Engineer: An arginine on a loop of our target, a bacterial glutaredoxin, stands out at this site, with both acidic and greasy binder side chains gathered around it.

The target sequence is: MIINWAYFRKGCASCQKAQESLGRTDVEIKKEVNARQEPLEAQKTWDLLADSQKILIASGNKIREYTPRPDKKDEILKIVLGRSGTLRAPTLKIGNTFYIGYCNEMYDQLVGKG

The starting minibinder, 93 residues long, is: GPYVMNVLRMLLKEFENDKEKAQIIRMAIEHVKETFPDPEKVTPKSYLISLEDYDAYNLYNLVKELAKKYPSKDVRALLKVLEKEVKEMEKNN

The two are predicted to dock like this:
Amino acid sequence: MIINWAYFRKGCASCQKAQESLGRTDVEIKKEVNARQEPLEAQKTWDLLADSQKILIASGNKIREYTPRPDKKDEILKIVLGRSGTLRAPTLKIGNTFYIGYCNEMYDQLVGKG
Amino acid sequence: GPYVMNVLRMLLKEFENDKEKAQIIRMAIEHVKETFPDPEKVTPKSYLISLEDYDAYNLYNLVKELAKKYPSKDVRALLKVLEKEVKEMEKNN
Repeated sequence: MIINWAYFRKGCASCQKAQESLGRTDVEIKKEVNARQEPLEAQKTWDLLADSQKILIASGNKIREYTPRPDKKDEILKIVLGRSGTLRAPTLKIGNTFYIGYCNEMYDQLVGKG
Repeated sequence: GPYVMNVLRMLLKEFENDKEKAQIIRMAIEHVKETFPDPEKVTPKSYLISLEDYDAYNLYNLVKELAKKYPSKDVRALLKVLEKEVKEMEKNN
């Protein structure tokens, strides 16, 4: 599996679980961003997401799906930005799909049930 | 205060023999040390702002268990903040 872009925050338990899940399979990460060093605020987050085909967002134990359209910009940003006003971690780009946040179901879809 | 690090140390002692829970708590301690200039003075509200939703939910469940046995001032203060946020997250999902 090739991950084009990964966004992790060091010391984050959800990021640790994500990395443990990815470690159960052959994964190559092309680019990794440290969310503490390079936090993405609203505009940079939208610039990242706007060209994608699909956004999958962990919400509790459920996955919500969005297509990034300009008329949905504010709604999408409200969900993908954390309480700090920056992009939630972990975030992965695989092909033209973003996976934002962590839940067991999302990562079971990515790497198979663990 | 109430101070989050007091609660996290209590959590680690309580759950040290549960590998998965202990790992979650150790990561939470590391998060506080990495995120805040004075880890010992971090309040529940400041802590919550720094957390991802998944981490807030997992911490809520652990603190809820701890409070059944050790309902100290610090534990109750953190539980109250996390419970309010988790209920708000569930309401919007």

How do they meet?

Analyst: That is target Arg83, which forms salt bridges with binder Asp53 and Glu85 and lies against binder Leu48 and Ile49. Elsewhere, binder Met27 and Asp55 meet the target helix around Ala13. All the structures and binding effects we discuss are computed predictions, not measurements.

Engineer: What happens with E34L in the binder's helix 2, together with S50Y in helix 3?

Analyst: The pair is predicted to strengthen binding. Leu34 keeps the glutamate's contact with target Arg36 and adds Lys10, whose long carbon stem can suit a leucine. Tyr50 reaches target Ser84, where serine had no lasting partner. Either could be responsible, and this mutant becomes the parent sequence, the base for further substitutions and comparisons.

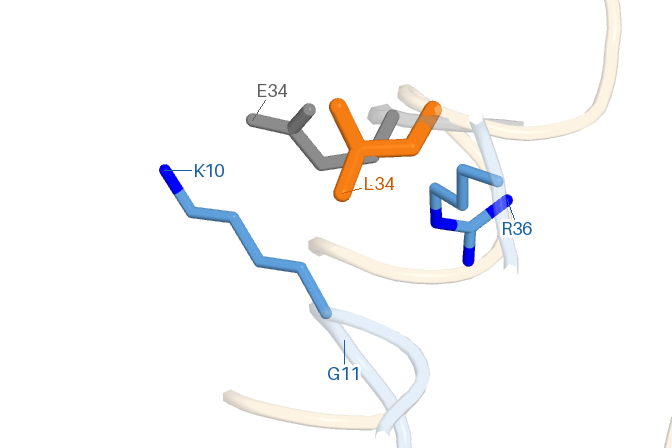
E34L beside target Lys10, Gly11 and Arg36, with the old side chain gray, the new one orange and target residues blue. The close-ups each come from a single predicted structure, whose polar contacts are dashed; only those that persist from model to model count as bonds in the text.

Engineer: How about D55R in helix 4 with E85M in helix 5?

Analyst: Predicted binding weakens greatly, and no reliable bound arrangement emerges. In the parent sequence, Asp55 hydrogen-bonds to the backbone of target Ala13 and Ser14, while Glu85 pairs with target Arg83. Removing either acid could explain the loss.

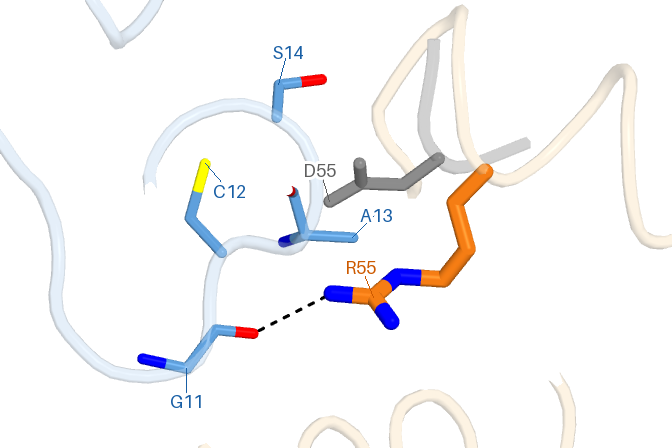
D55R with target Gly11, Cys12, Ala13 and Ser14.

Engineer: And L34Q, combined with N92F in helix 5?

Analyst: This mutant is also predicted to weaken binding sharply. It replaces the leucine lying against target Lys10 and Arg36, and the asparagine engaged in a backbone hydrogen bond with target Arg64. Its placement is too uncertain to reveal the cause.

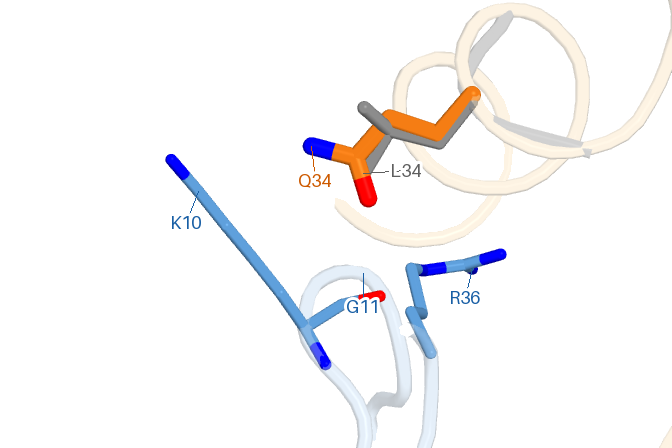
L34Q laid onto the parent's pose, near target Lys10, Gly11 and Arg36.

Engineer: What about H31G in helix 2 and Y54M in helix 4?

Analyst: They are predicted to strengthen binding greatly, and both enter the parent sequence. Gly31 gives up histidine's hydrogen bond to target Arg36. Met54 touches target Cys103, whereas tyrosine lay against Ser14 and Tyr102. Binder Met27 also gains contact with target Cys12, and binder Asp55 settles against Ser14. Less bulk may allow a closer fit, though neither substitution is isolated.

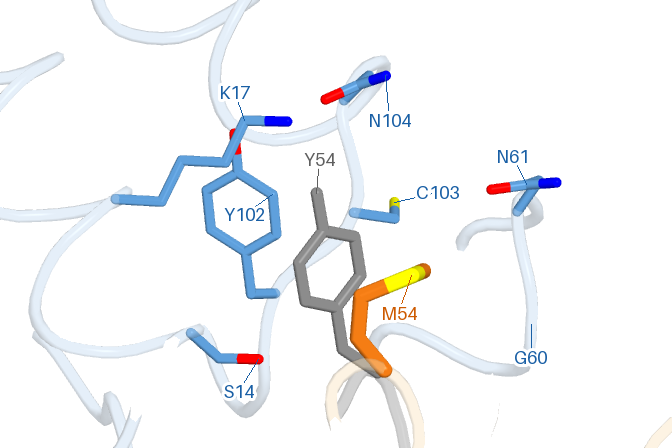
Y54M among target residues including Ser14, Tyr102 and Cys103.

Engineer: Suppose helix 2 takes Q23N and M27N.

Analyst: Binding is predicted to weaken substantially. Asn23 preserves the hydrogen bond to target Gln16 but loses the packing there. Met27 spread across target Gly11, Cys12, Ala13 and Gln16, while Asn27 only touches Ala13 and hydrogen-bonds to Gln16. Short polar side chains probably cover this patch poorly.

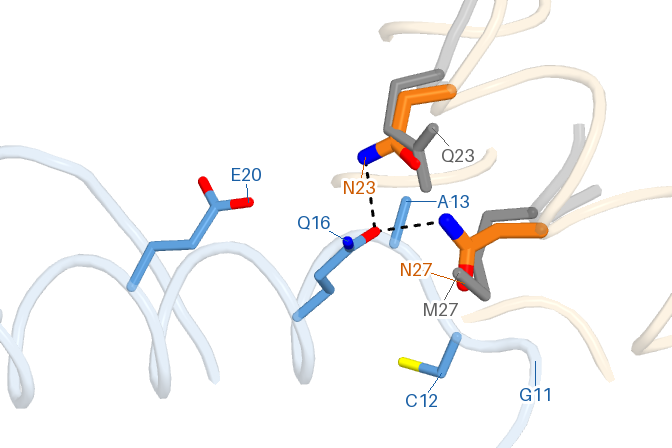
M27N and Q23N with target Gly11, Cys12, Ala13 and Gln16.

Engineer: What does Q23M do alone?

Analyst: It is predicted to strengthen binding and is carried forward. Methionine trades the hydrogen bond to target Gln16 for packing along Ala13, Gln16 and Lys17. That wider nonpolar coverage apparently outweighs both this trade and the loss of binder Asn92's backbone hydrogen bond with target Arg64.

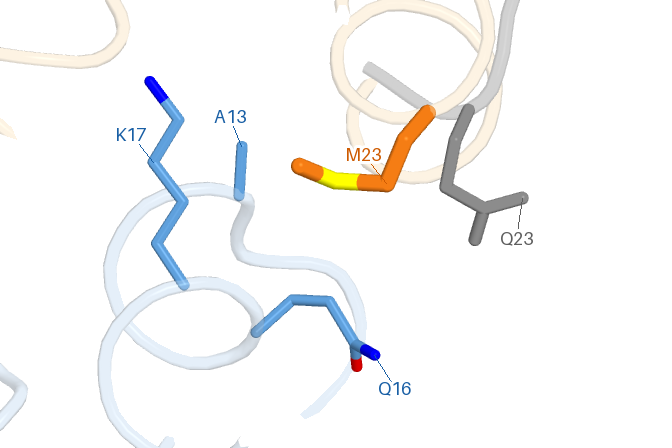
Q23M beside target Ala13, Gln16 and Lys17.

Engineer: How does N58D in helix 4 fare with E85R?

Analyst: The prediction is weaker binding. Asp58 forms a salt bridge with target Lys17, which asparagine only grazed, but binder Glu20 loses its own. Arg85 puts a positive charge beside target Arg83, where glutamate offered attraction. Binder Glu88 picks up that pairing, yet Leu48 loses Arg83 and Ile49 loses its backbone bond to target Ser84. Repulsion plausibly contributes.

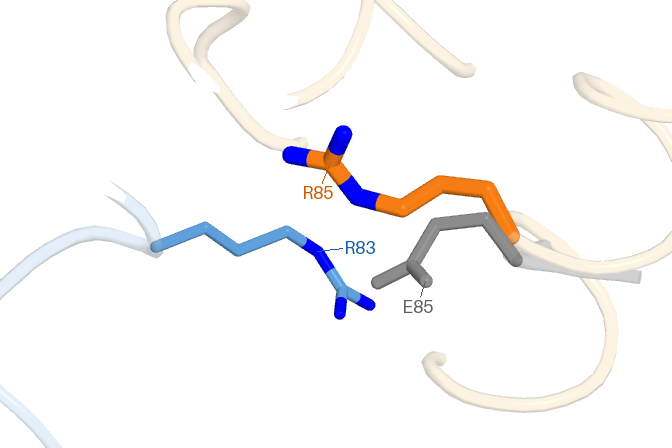
E85R next to target Arg83.

Engineer: What of T35V in helix 2 plus Y50L?

Analyst: A large weakening of binding is predicted. Valine lacks the hydroxyl with which Thr35 bonds to target Arg36, and Leu50 leaves target Ser84. Binder Leu48 again loses target Arg83, and Ile49 its backbone bond to Ser84. Helix 3 seems to sit less well, but the blame cannot be divided.

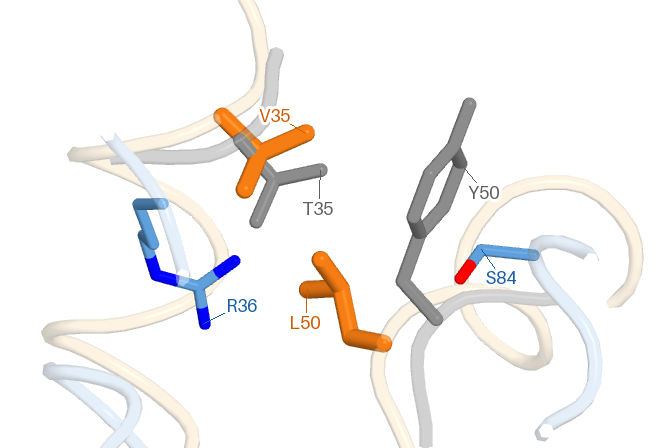
T35V and Y50L with target Arg36 and Ser84.

Engineer: And N93L, at the binder's C-terminus?

Analyst: Predicted binding is essentially unchanged, so Asn93 stays. A hydrogen bond to target Ser59 gives way to nonpolar contact with Ser59 and Gly60, apparently an even exchange.

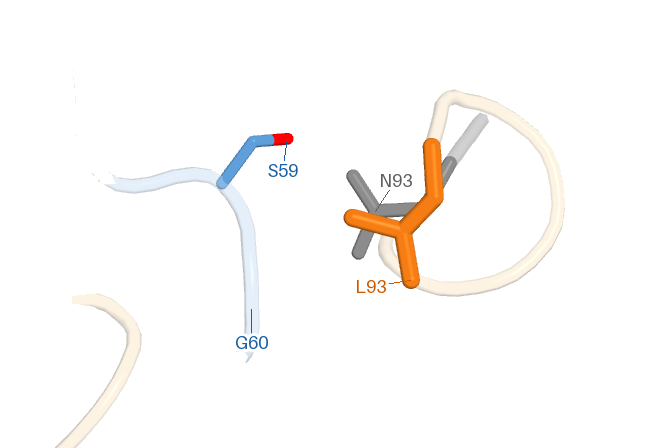
N93L beside target Ser59 and Gly60.

Engineer: What follows from Y50K with E85S?

Analyst: Together they are predicted to weaken binding markedly. Lys50 has no stable partner in place of target Ser84, and Ser85 offers target Arg83 a hydrogen bond instead of a salt bridge. Binder Ile49 also parts from Ser84, and binder Glu52 stops resting on target Ala89. A looser hold on the arginine's loop is a likely reason.

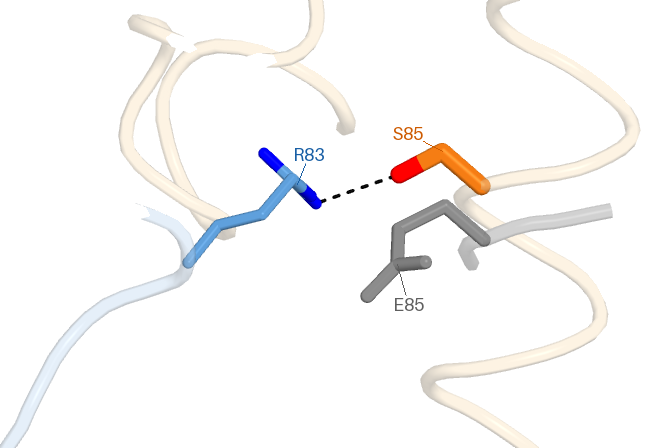
E85S with target Arg83.

Engineer: How about E20Q in helix 2 with Y50E?

Analyst: Binding is expected to stay about level, and the parent sequence stands. Gln20 loses the salt bridge to target Lys17, and Glu50 only brushes Ser84. Neither that bridge nor the tyrosine's packing looks essential, unless the substitutions offset each other.

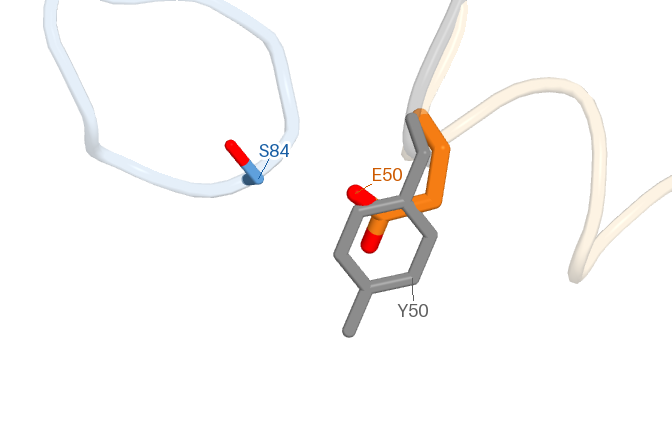
Y50E near target Ser84.

Engineer: Consider G31D with L51D, in the loop after helix 3.

Analyst: These are predicted to weaken binding severely. Asp31 makes salt bridges with target Arg9 and Arg36, where glycine made little contact. Leu51 had a backbone bond with target Arg83, and Asp51 bonds to both Arg83 and Ser84. However, binder Ile49 and Tyr50 lose Ser84. The new polar contacts may not repay that disruption and the cost of stripping water from the acids.

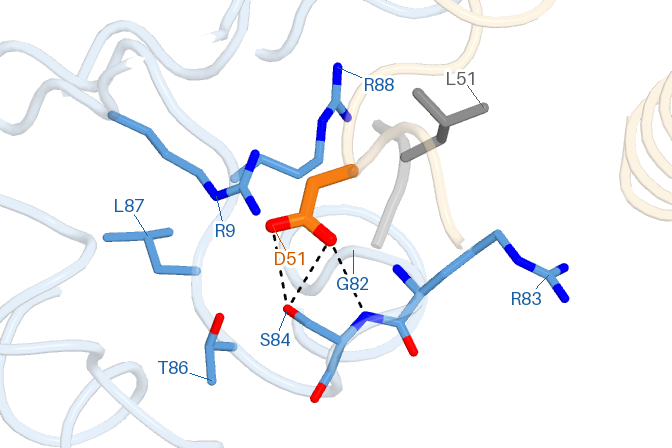
L51D, with the old binder laid onto the new pose, near target Gly82, Arg83 and Ser84.

Engineer: What do D55Y and E85W give?

Analyst: Much weaker predicted binding, with no dependable placement of the binder. Bulky neutral rings replace the acids that met target Ala13, Ser14 and Arg83, so crowding or lost charge could be at fault.

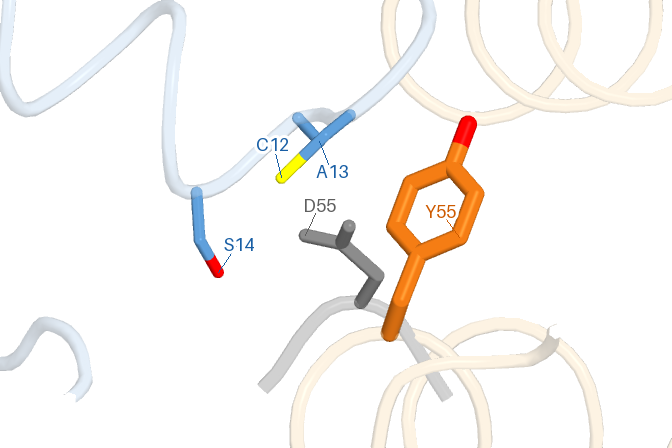
D55Y with target Cys12, Ala13 and Ser14.

Engineer: And I49A by itself, in helix 3?

Analyst: That is predicted to weaken binding greatly. Alanine retains the backbone-to-backbone hydrogen bond with target Ser84 but loses isoleucine's packing against Arg83 and Ser84. The side chain itself therefore appears important.

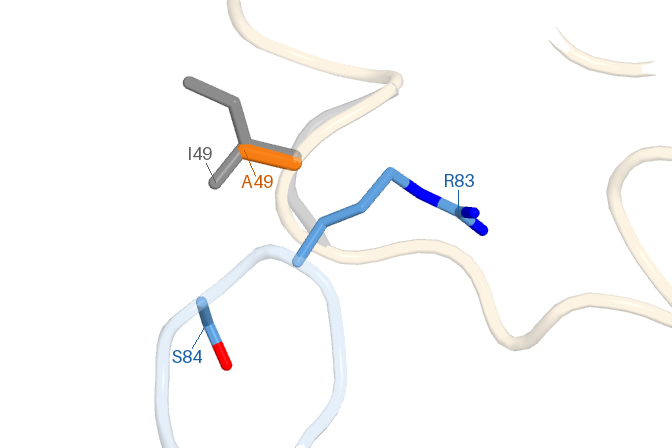
I49A beside target Arg83 and Ser84.

Engineer: What about L48E, next door?

Analyst: Predicted binding weakens steeply. Glutamate might seem a natural partner for target Arg83, but it hardly reaches the residue that leucine leaned on. Hydrogen bonds involving backbone also vanish between binder Ile49, Leu51 and Glu52 and target Ser84, Arg83 and Ala89, respectively. Leucine probably helps seat this whole stretch, and new contacts at target Gly60 and Arg64 do not compensate.

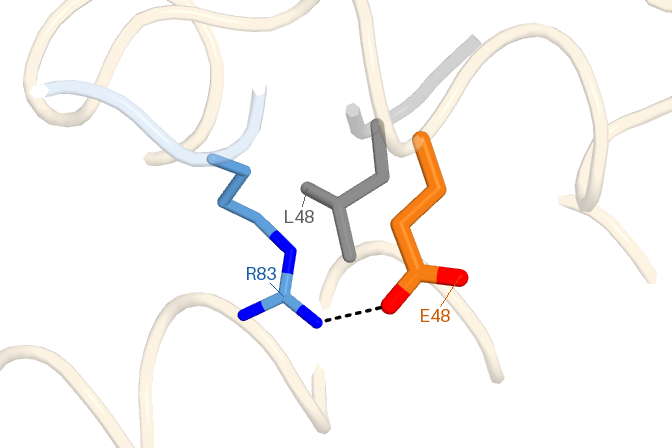
L48E near target Arg83.

Engineer: How does helix 4 respond to A56V and N61E?

Analyst: The combination is predicted to strengthen binding and joins the parent sequence. Neither position had a steady contact before, and now Val56 merely skims target Arg83 while Glu61 still has none. Binder Glu20, Tyr57 and Asn92 gain contacts with target Lys17, Gly60 and Arg64, respectively, while Asp55 loses its bond to the Ala13 backbone. The effect may be indirect, as the contacts do not clearly explain it.

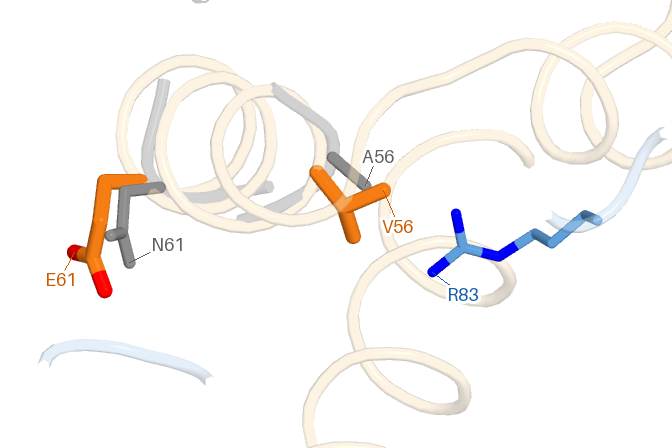
A56V and N61E with target Arg83.

Engineer: What does I49Q do?

Analyst: It is predicted to weaken binding. Like alanine, glutamine keeps the backbone bond to target Ser84 without packing against Arg83 or Ser84, and binder Asp55 also slips off target Ala13. Isoleucine's branched, nonpolar shape seems to matter.

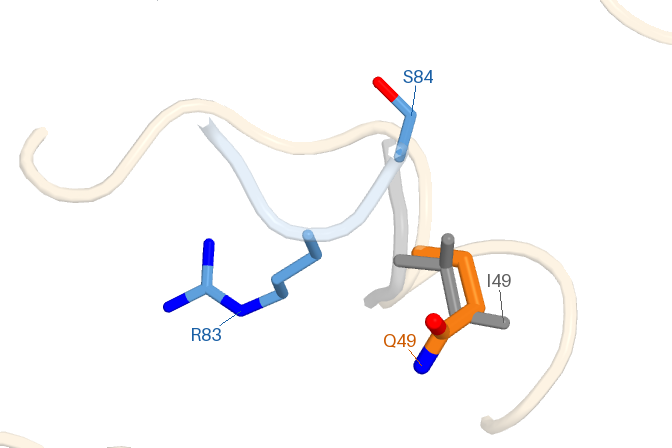
I49Q beside target Arg83 and Ser84.

Engineer: And D55F alone?

Analyst: Binding is predicted to weaken drastically, leaving no trustworthy pose. Phenylalanine cannot reproduce aspartate's hydrogen bonds to the backbone and side chain of target Ser14. With binder Glu85 intact, this isolates position 55, and a need for a small hydrogen-bond acceptor would fit the arginine and tyrosine mutants too.

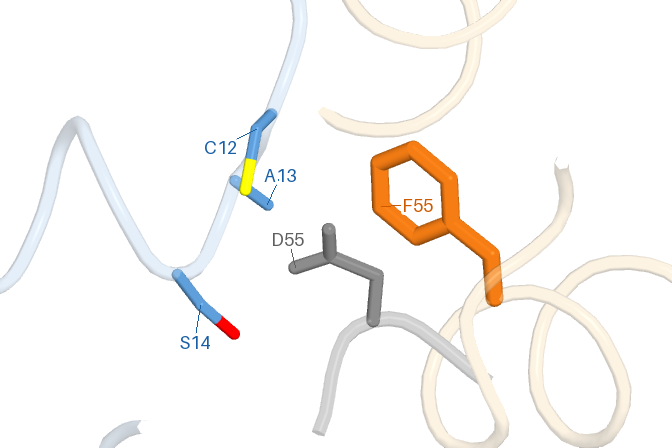
D55F with target Cys12, Ala13 and Ser14.

Engineer: What about M23Y with Y50H?

Analyst: The pair is predicted to weaken binding by a wide margin. Tyr23 touches and hydrogen-bonds to target Gln16 but abandons methionine's contacts with Ala13 and Lys17, and His50 scarcely meets Ser84. Binder Glu20 and Ile24 also lose target Lys17 and Ala13, respectively. A rigid ring may fit this helix less well, although His50 could contribute.

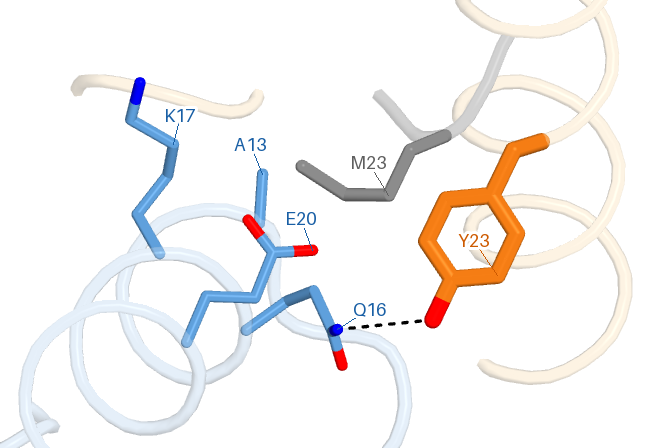
M23Y beside target Ala13, Gln16, Lys17 and Glu20.

Engineer: Which design comes out best overall?

Analyst: The one carrying Q23M, H31G, E34L, S50Y, Y54M, A56V and N61E. It is predicted to bind far more strongly than the start, with a confidently modelled interface.

Its sequence is: GPYVMNVLRMLLKEFENDKEKAMIIRMAIEGVKLTFPDPEKVTPKSYLIYLEDMDVYNLYELVKELAKKYPSKDVRALLKVLEKEVKEMEKNN

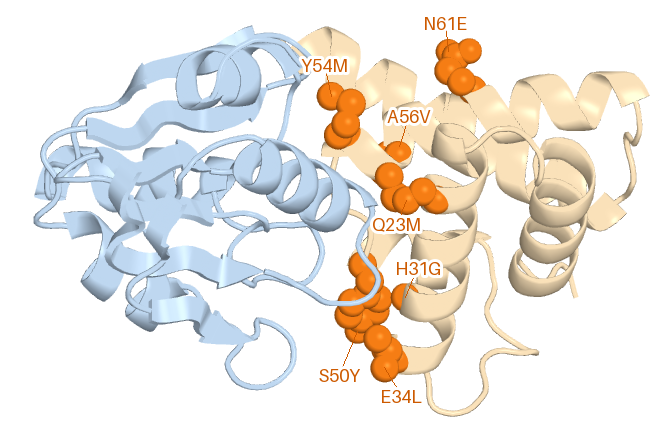
The whole final complex, with the target pale blue, the binder pale orange and side chains that differ from the start as orange spheres.

Engineer: So what does this target want from a binder?

Analyst: At the target's Arg83 and Ser84 loop, the predictions favor nonpolar Leu48 and Ile49, with backbone hydrogen bonds intact and binder Asp53 and Glu85 supplying opposite charge. At the target helix from Ala13 to Lys17, they favor a small acid at binder position 55 and flexible methionine at 23 and probably 27. Binder Glu52 pairs with target Arg9, though no substitution tests it. Gly31 with Met54, Leu34 with Tyr50, and Val56 with Glu61 are supported only as pairs.

The predictions argue against bulk at binder position 55, an acid at 48, a small or polar residue at 49, and probably losing the negative charge at 85. They also disfavor adding salt bridges or hydrogen bonds at the expense of the close fit against the arginine's loop.